Side-chain choices in a minibinder against a DUF192 protein

The target was a DUF192 domain-containing protein from Bdellovibrionales, or possibly one domain of it. The site lay mostly in loops rich in aromatic side chains.

Target sequence: MTALMNKTTNTTLIPHLGVADNFFTRGKGLLGRSTLSAEEALWIHRCNSIHTYFMKFPIDCVFVDRDLKVKKIYRNVGPWRFIFPVWGASSVIEMSAGTAADLKINVGDQLHVGT

Starting minibinder, 94 residues: SYVEDKLEKLDKIFNKGAKKIREVLKNDDLSNDEKLEKIEQHASKSLDKAAKLMRKALKKIKDPKAKKELEKKARRKFNKFLFFISGAVDKVKQ

Predicted starting complex, target first:
Amino acid sequence: MTALMNKTTNTTLIPHLGVADNFFTRGKGLLGRSTLSAEEALWIHRCNSIHTYFMKFPIDCVFVDRDLKVKKIYRNVGPWRFIFPVWGASSVIEMSAGTAADLKINVGDQLHVGT
Amino acid sequence: SYVEDKLEKLDKIFNKGAKKIREVLKNDDLSNDEKLEKIEQHASKSLDKAAKLMRKALKKIKDPKAKKELEKKARRKFNKFLFFISGAVDKVKQ
């Protein structure tokens, strides 16, 4: 079981973190879904851009660098949107809309992934 | 067919956007920041047009098989164009 944690605040953020190898394999995990719970997120490796074309619900997108430091956060990204590549980001964590604010995730926070 | 007509229109939109982005990449008078800005502008324009086309088409189709076919094929074309944009941005950064 993979969890997302915030080392800056010493808290567990997301107990059920899914992993996708890259941007192209991400779509199968979220397409066809009508929701994403607050306890779920999808961490997409080798990815500095996100789109929501053909999706059915909004998401928050947390872009992180190689060290999992938060570089940029896009909140409440609705369907049919494109986020242009984020400089310095190496991966992105997608979570339900509003979750990044509820978990108080901020730019500059140091995140960690554990088992 | 209606599905084929919409997919052809989608190709035209993305091909036009890709052509404009390739012209930006070749323009030695532009700084890297200017190139990135123009790539974003052209990509956004193409994606907005493509999205409007697809939202209208998917709303109109009643046949579930045709709707699923359009979604699947259009999604592949969106992904191809987005991959092209990512490659264009990488070329500017080199």

The binder's second and third helices rested against target residues including His51, Tyr53, Phe54, Trp80, Phe82, Phe84 and Trp87. All structures and changes in binding here came from computation, not experiment. Each trial added a mutation to the best design so far, called the baseline.

1. The binder was modified by changing Ala74 to Trp, and its predicted affinity fell sharply. Alanine, on the third helix, had sat against target Phe54, whereas the tryptophan variant could not be placed reliably on the target. The likely inference was that a spot suited to a methyl group had no room for an indole ring. Ala74 stayed.

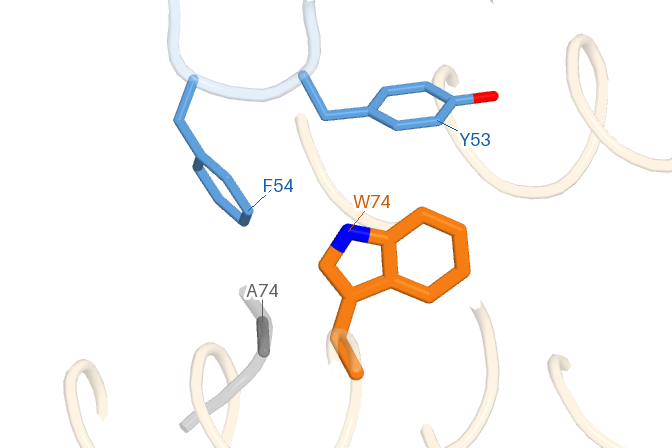
Binder Ala74 to Trp, with the old side chain in gray, the new one in orange, and target Tyr53 and Phe54 in blue. Dashes in these pictures mark polar contacts in a single prediction; the text goes by what most predictions agree on, which may be fewer bonds.

2. The Phe78 to Leu variant was predicted to engage the target less strongly than the baseline did. This third-helix phenylalanine had lain against target Tyr53 and Phe54. Leucine kept Tyr53 but exchanged Phe54 for His51. Among other shifts, binder Ala74 lost target Phe54 and binder Leu47 gained a backbone hydrogen bond to target Tyr53. A flat ring probably spanned the two aromatics better than a shorter, branched chain, and Phe78 was retained.

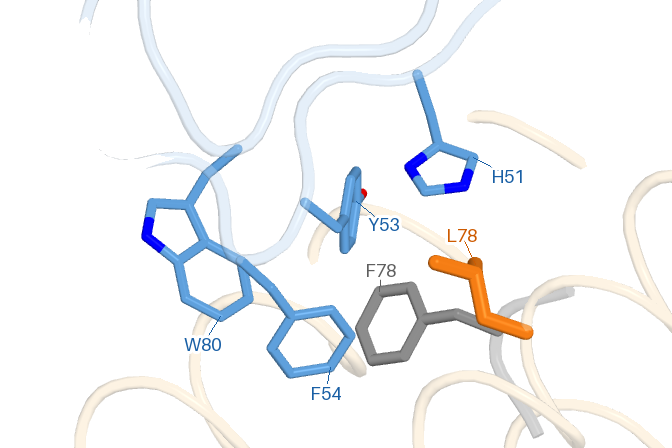
Binder Phe78 to Leu, with target His51, Tyr53, Phe54 and Trp80.

3. The Glu40 to Lys variant looked, in the prediction, like neither a better nor a worse binder than the baseline. Both side chains leaned on target Phe84 from the second helix. Tolerance of a reversed charge suggested that the contact relied on the side chain's carbon stem more than its tip. The baseline was unchanged.

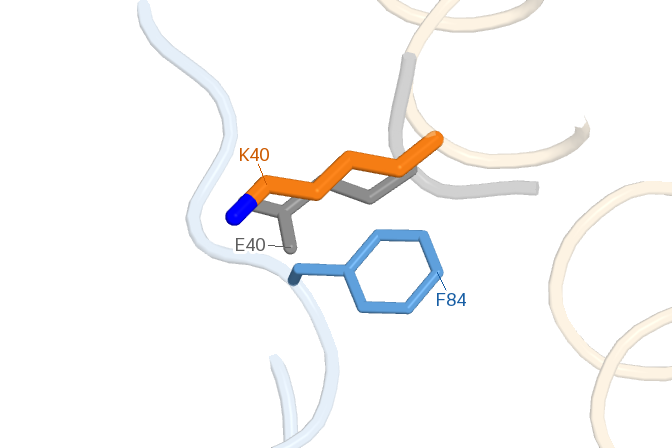
Binder Glu40 to Lys, beside target Phe84.

4. For computed binding, Glu40 to Asp was inconsequential. Aspartate kept the negative charge on a chain one carbon shorter and still reached target Phe84, so length seemed to matter little either. The mutation was not carried forward.

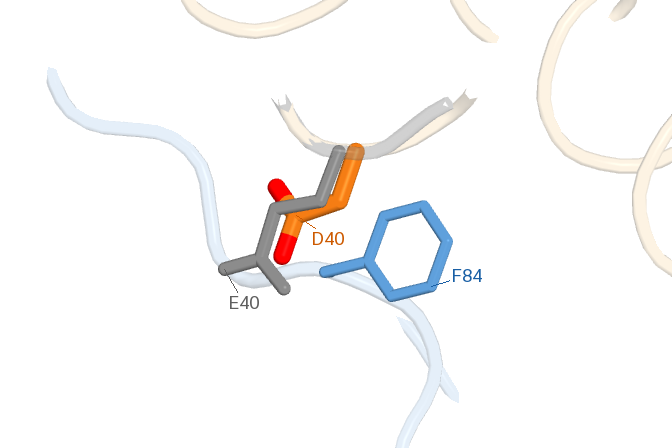
Binder Glu40 to Asp, beside target Phe84.

5. Changing Leu58 to Trp would, by the prediction, probably compromise binding. From the second helix, leucine had touched both target Phe54 and Trp80, while tryptophan held only Phe54. Binder Arg75 also lost Phe54, although it gained a hydrogen bond to the backbone of target Gly27, and binder Glu71 picked up Phe54. The bigger ring apparently rearranged a patch that leucine already fitted, so Leu58 remained.

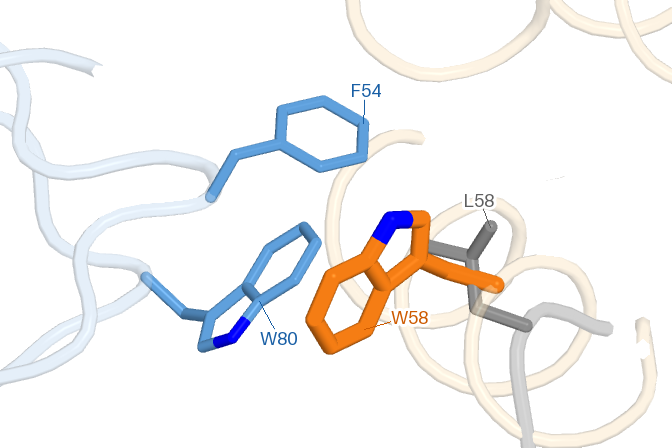
Binder Leu58 to Trp, with target Phe54 and Trp80.

6. The computed verdict on Lys93 to Trp was improved binding. Lysine, at the end of the third helix, had met only target Trp87. Tryptophan covered target Pro85, Val86 and Trp87, and binder Ser86 and Asp90 both formed hydrogen bonds to target Asn48. A broad ring plausibly suited this nonpolar stretch of loop better than a flexible, charged chain. This variant became the baseline.

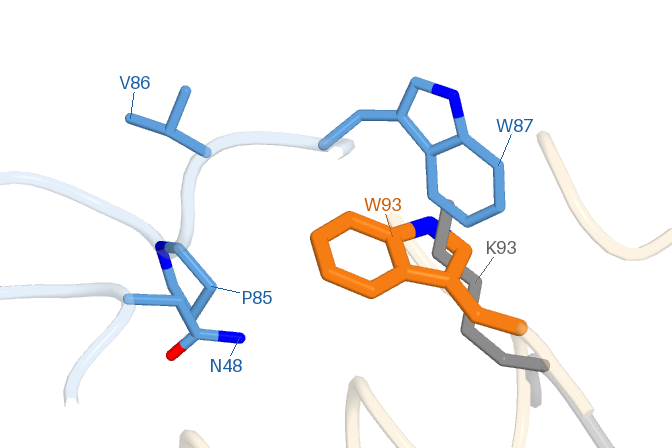
Binder Lys93 to Trp, with target Asn48, Pro85, Val86 and Trp87.

7. The binder was altered through Arg55 to Lys, and its predicted affinity held steady. Either residue lay against target Trp80 from the second helix. Both offer a long carbon chain and a positive charge, which may explain why they served about equally beside an indole ring. Arg55 was kept.

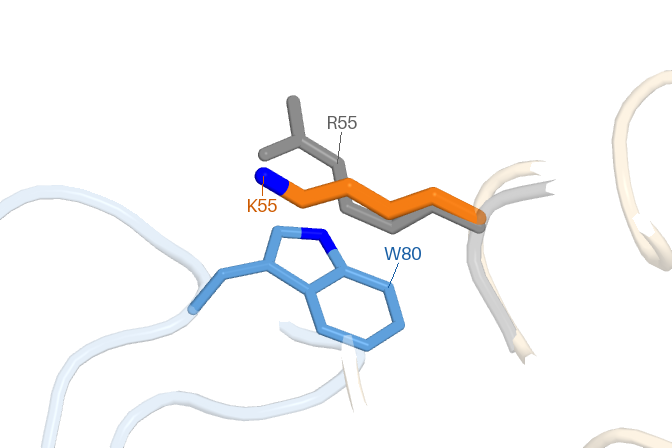
Binder Arg55 to Lys, beside target Trp80.

8. The Ala74 to Asp variant engaged the target far less strongly than the baseline in the modelling. Aspartate still touched target Phe54, but binder Met54 lost target Phe54 and Trp80, and binder Asp90 lost its hydrogen bond to target Asn48. Extra size may again have been the trouble, compounded by the cost of stripping water from a carboxylate. The mutation was dropped.

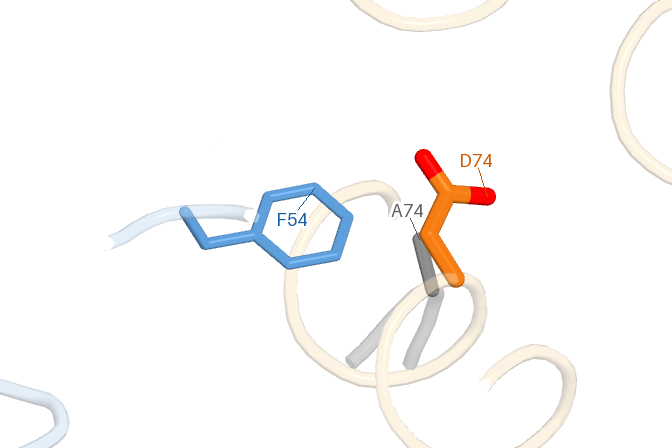
Binder Ala74 to Asp, beside target Phe54.

9. The Asn79 to Ile variant looked about level with the baseline in predicted binding. Asparagine, on the third helix, had touched target Phe23 and hydrogen-bonded to target His51. Isoleucine gave up both and settled against target Gly27. That new packing may have offset the lost bond, but with no clear gain Asn79 stayed.

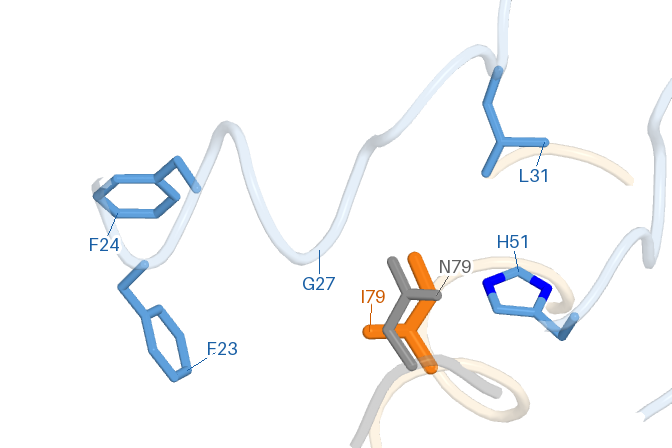
Binder Asn79 to Ile, with target Phe23, Phe24, Gly27, Leu31 and His51.

10. For predicted binding, Leu82 to Phe was beneficial. This third-helix leucine had contacted target His51 and the target's own Phe82. Phenylalanine kept both and extended to target Ser49 and Ile50, presumably filling space that leucine had left open. Binder Ser86 lost its hydrogen bond to target Asn48, apparently an affordable cost. The mutation joined Trp93 in the baseline.

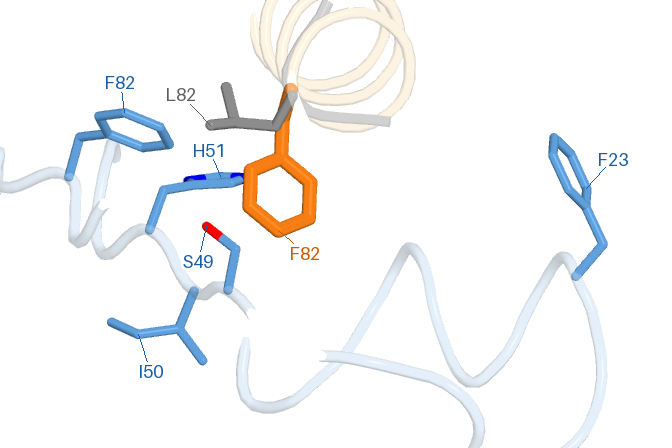
Binder Leu82 to Phe, with target Phe23, Ser49, Ile50, His51 and Phe82.

11. If Asn79 were changed to Val, the modelling indicated, binding would probably suffer. In this baseline, asparagine hydrogen-bonded to target His51 and to the backbone of target Gly27, and valine only grazed them. Being shorter than isoleucine, it may have surrendered the polar contacts without supplying packing in return, although the two were tried on different baselines. Asn79 was retained.

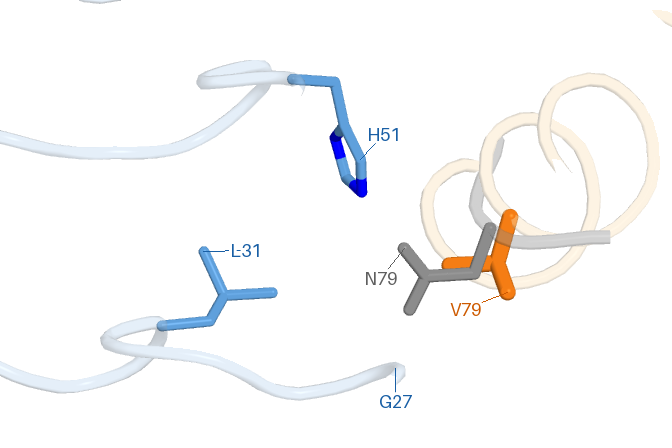
Binder Asn79 to Val, with target Gly27, Leu31 and His51.

12. The verdict on Ile39 to Val was essentially unchanged predicted binding. The smaller residue still met target Phe84 from the second helix, and binder Ile85 now touched that ring too. The missing carbon seemed dispensable, and the baseline stood.

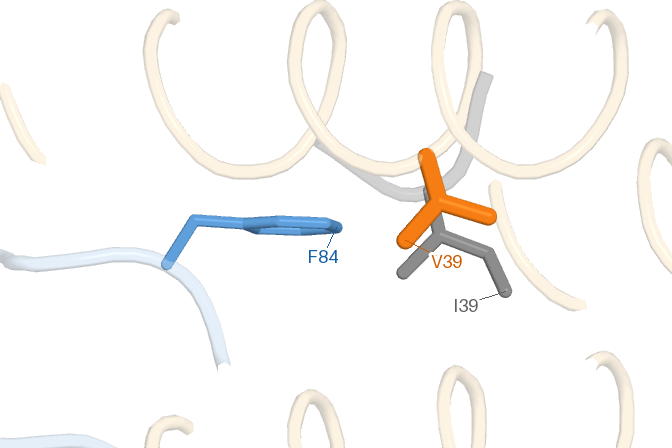
Binder Ile39 to Val, beside target Phe84.

13. With the mutation of Ala74 to Met, the binder's computed affinity dropped steeply. Methionine scarcely reached target Phe54. Binder Phe78 lost that ring and gained target His51, and the salt bridge from binder Glu71 to target Lys56 disappeared. Aromatic, acidic and flexible nonpolar replacements had now all fared badly, pointing to size as the shared problem. Ala74 stayed.

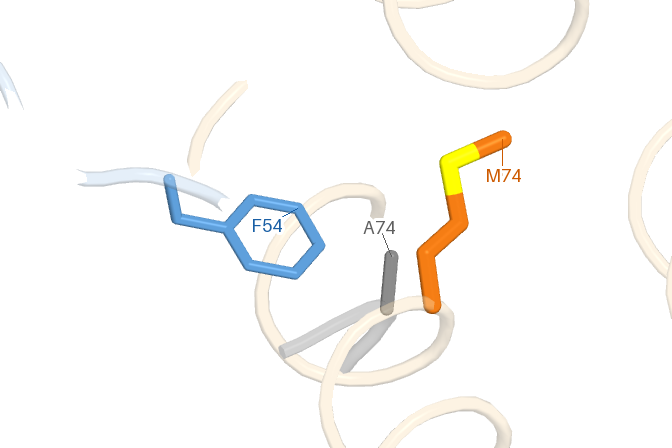
Binder Ala74 to Met, beside target Phe54.

14. The Ser86 to Val variant was predicted to hold the target more strongly than the baseline did. Both residues, on the third helix, only brushed target Asn48, Ser49 and Pro85, so the local contacts did not explain the result. Elsewhere, binder Leu36 came against target Phe84, which might have reflected a small change in how the helices sat. Val86 was carried forward.

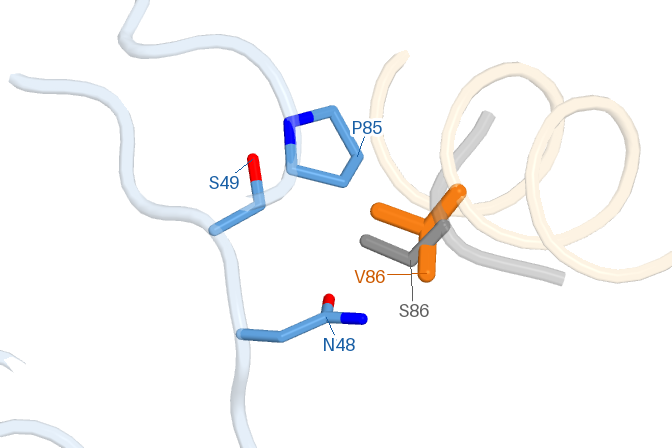
Binder Ser86 to Val, with target Asn48, Ser49 and Pro85.

15. The Leu47 to Ile variant looked like a much worse binder than the baseline in the prediction. Isoleucine still contacted target Tyr53 and Phe82 from the second helix. However, binder Leu36, Ala51 and Trp93 lost target Phe84, Tyr53 and Val86 respectively, while binder Ile85 gained Phe84. Moving the side chain's branch closer to the backbone may have nudged the helix and disturbed distant packing. Leu47 was kept.

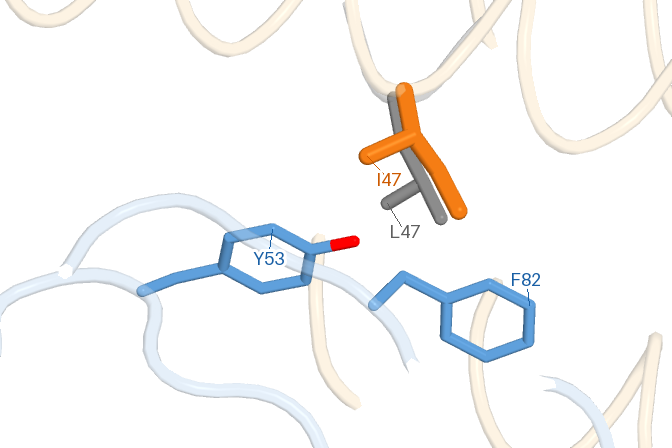
Binder Leu47 to Ile, with target Tyr53 and Phe82.

16. For modelled binding, Glu40 to Arg made no real difference. Arginine rested on target Phe84 as glutamate, lysine and aspartate had, consistent with a contact indifferent to the sign of the charge. Glu40 remained.

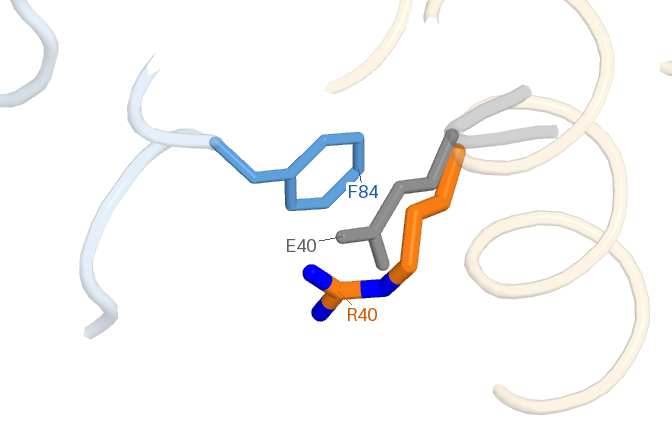
Binder Glu40 to Arg, beside target Phe84.

The best design combined Lys93 to Trp, Leu82 to Phe and Ser86 to Val. It was predicted to bind far better than the start, and its interface was modelled with confidence.

Final sequence: SYVEDKLEKLDKIFNKGAKKIREVLKNDDLSNDEKLEKIEQHASKSLDKAAKLMRKALKKIKDPKAKKELEKKARRKFNKFFFFIVGAVDKVWQ

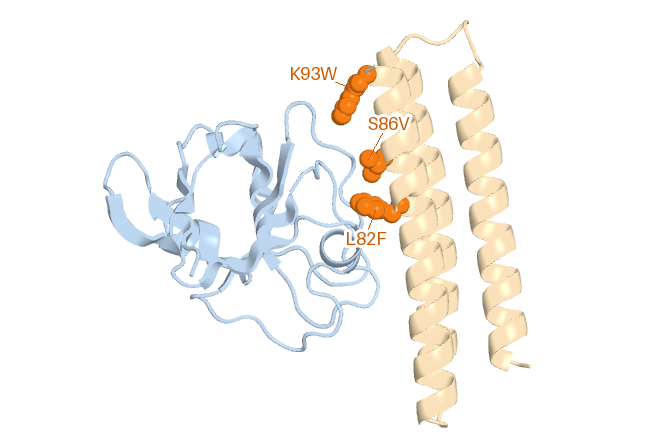
The whole final complex, with the target in pale blue, the binder in pale orange, and side chains that differ from the start as orange spheres.

Overall, the predictions favored a largely nonpolar binder face fitted closely to the target's aromatic loops. Binder Leu47, Leu58, Ala74 and Phe78 appeared to carry the interface around target Tyr53, Phe54, Trp80 and Phe82. Larger aromatics were favored where they reached more surface: phenylalanine at binder position 82, against target Ser49 to His51, and tryptophan at 93, along target Pro85 to Trp87. Valine was preferred over serine at binder position 86, for unclear reasons.

Elsewhere on the binder, position 79 accepted hydrogen-bonding asparagine or, on an earlier baseline, isoleucine, and positions 39, 40 and 55 tolerated the substitutions tried. The predictions argued against tryptophan at 58, leucine at 78 and valine at 79, and most strongly against isoleucine at 47 or side chains larger than alanine at 74.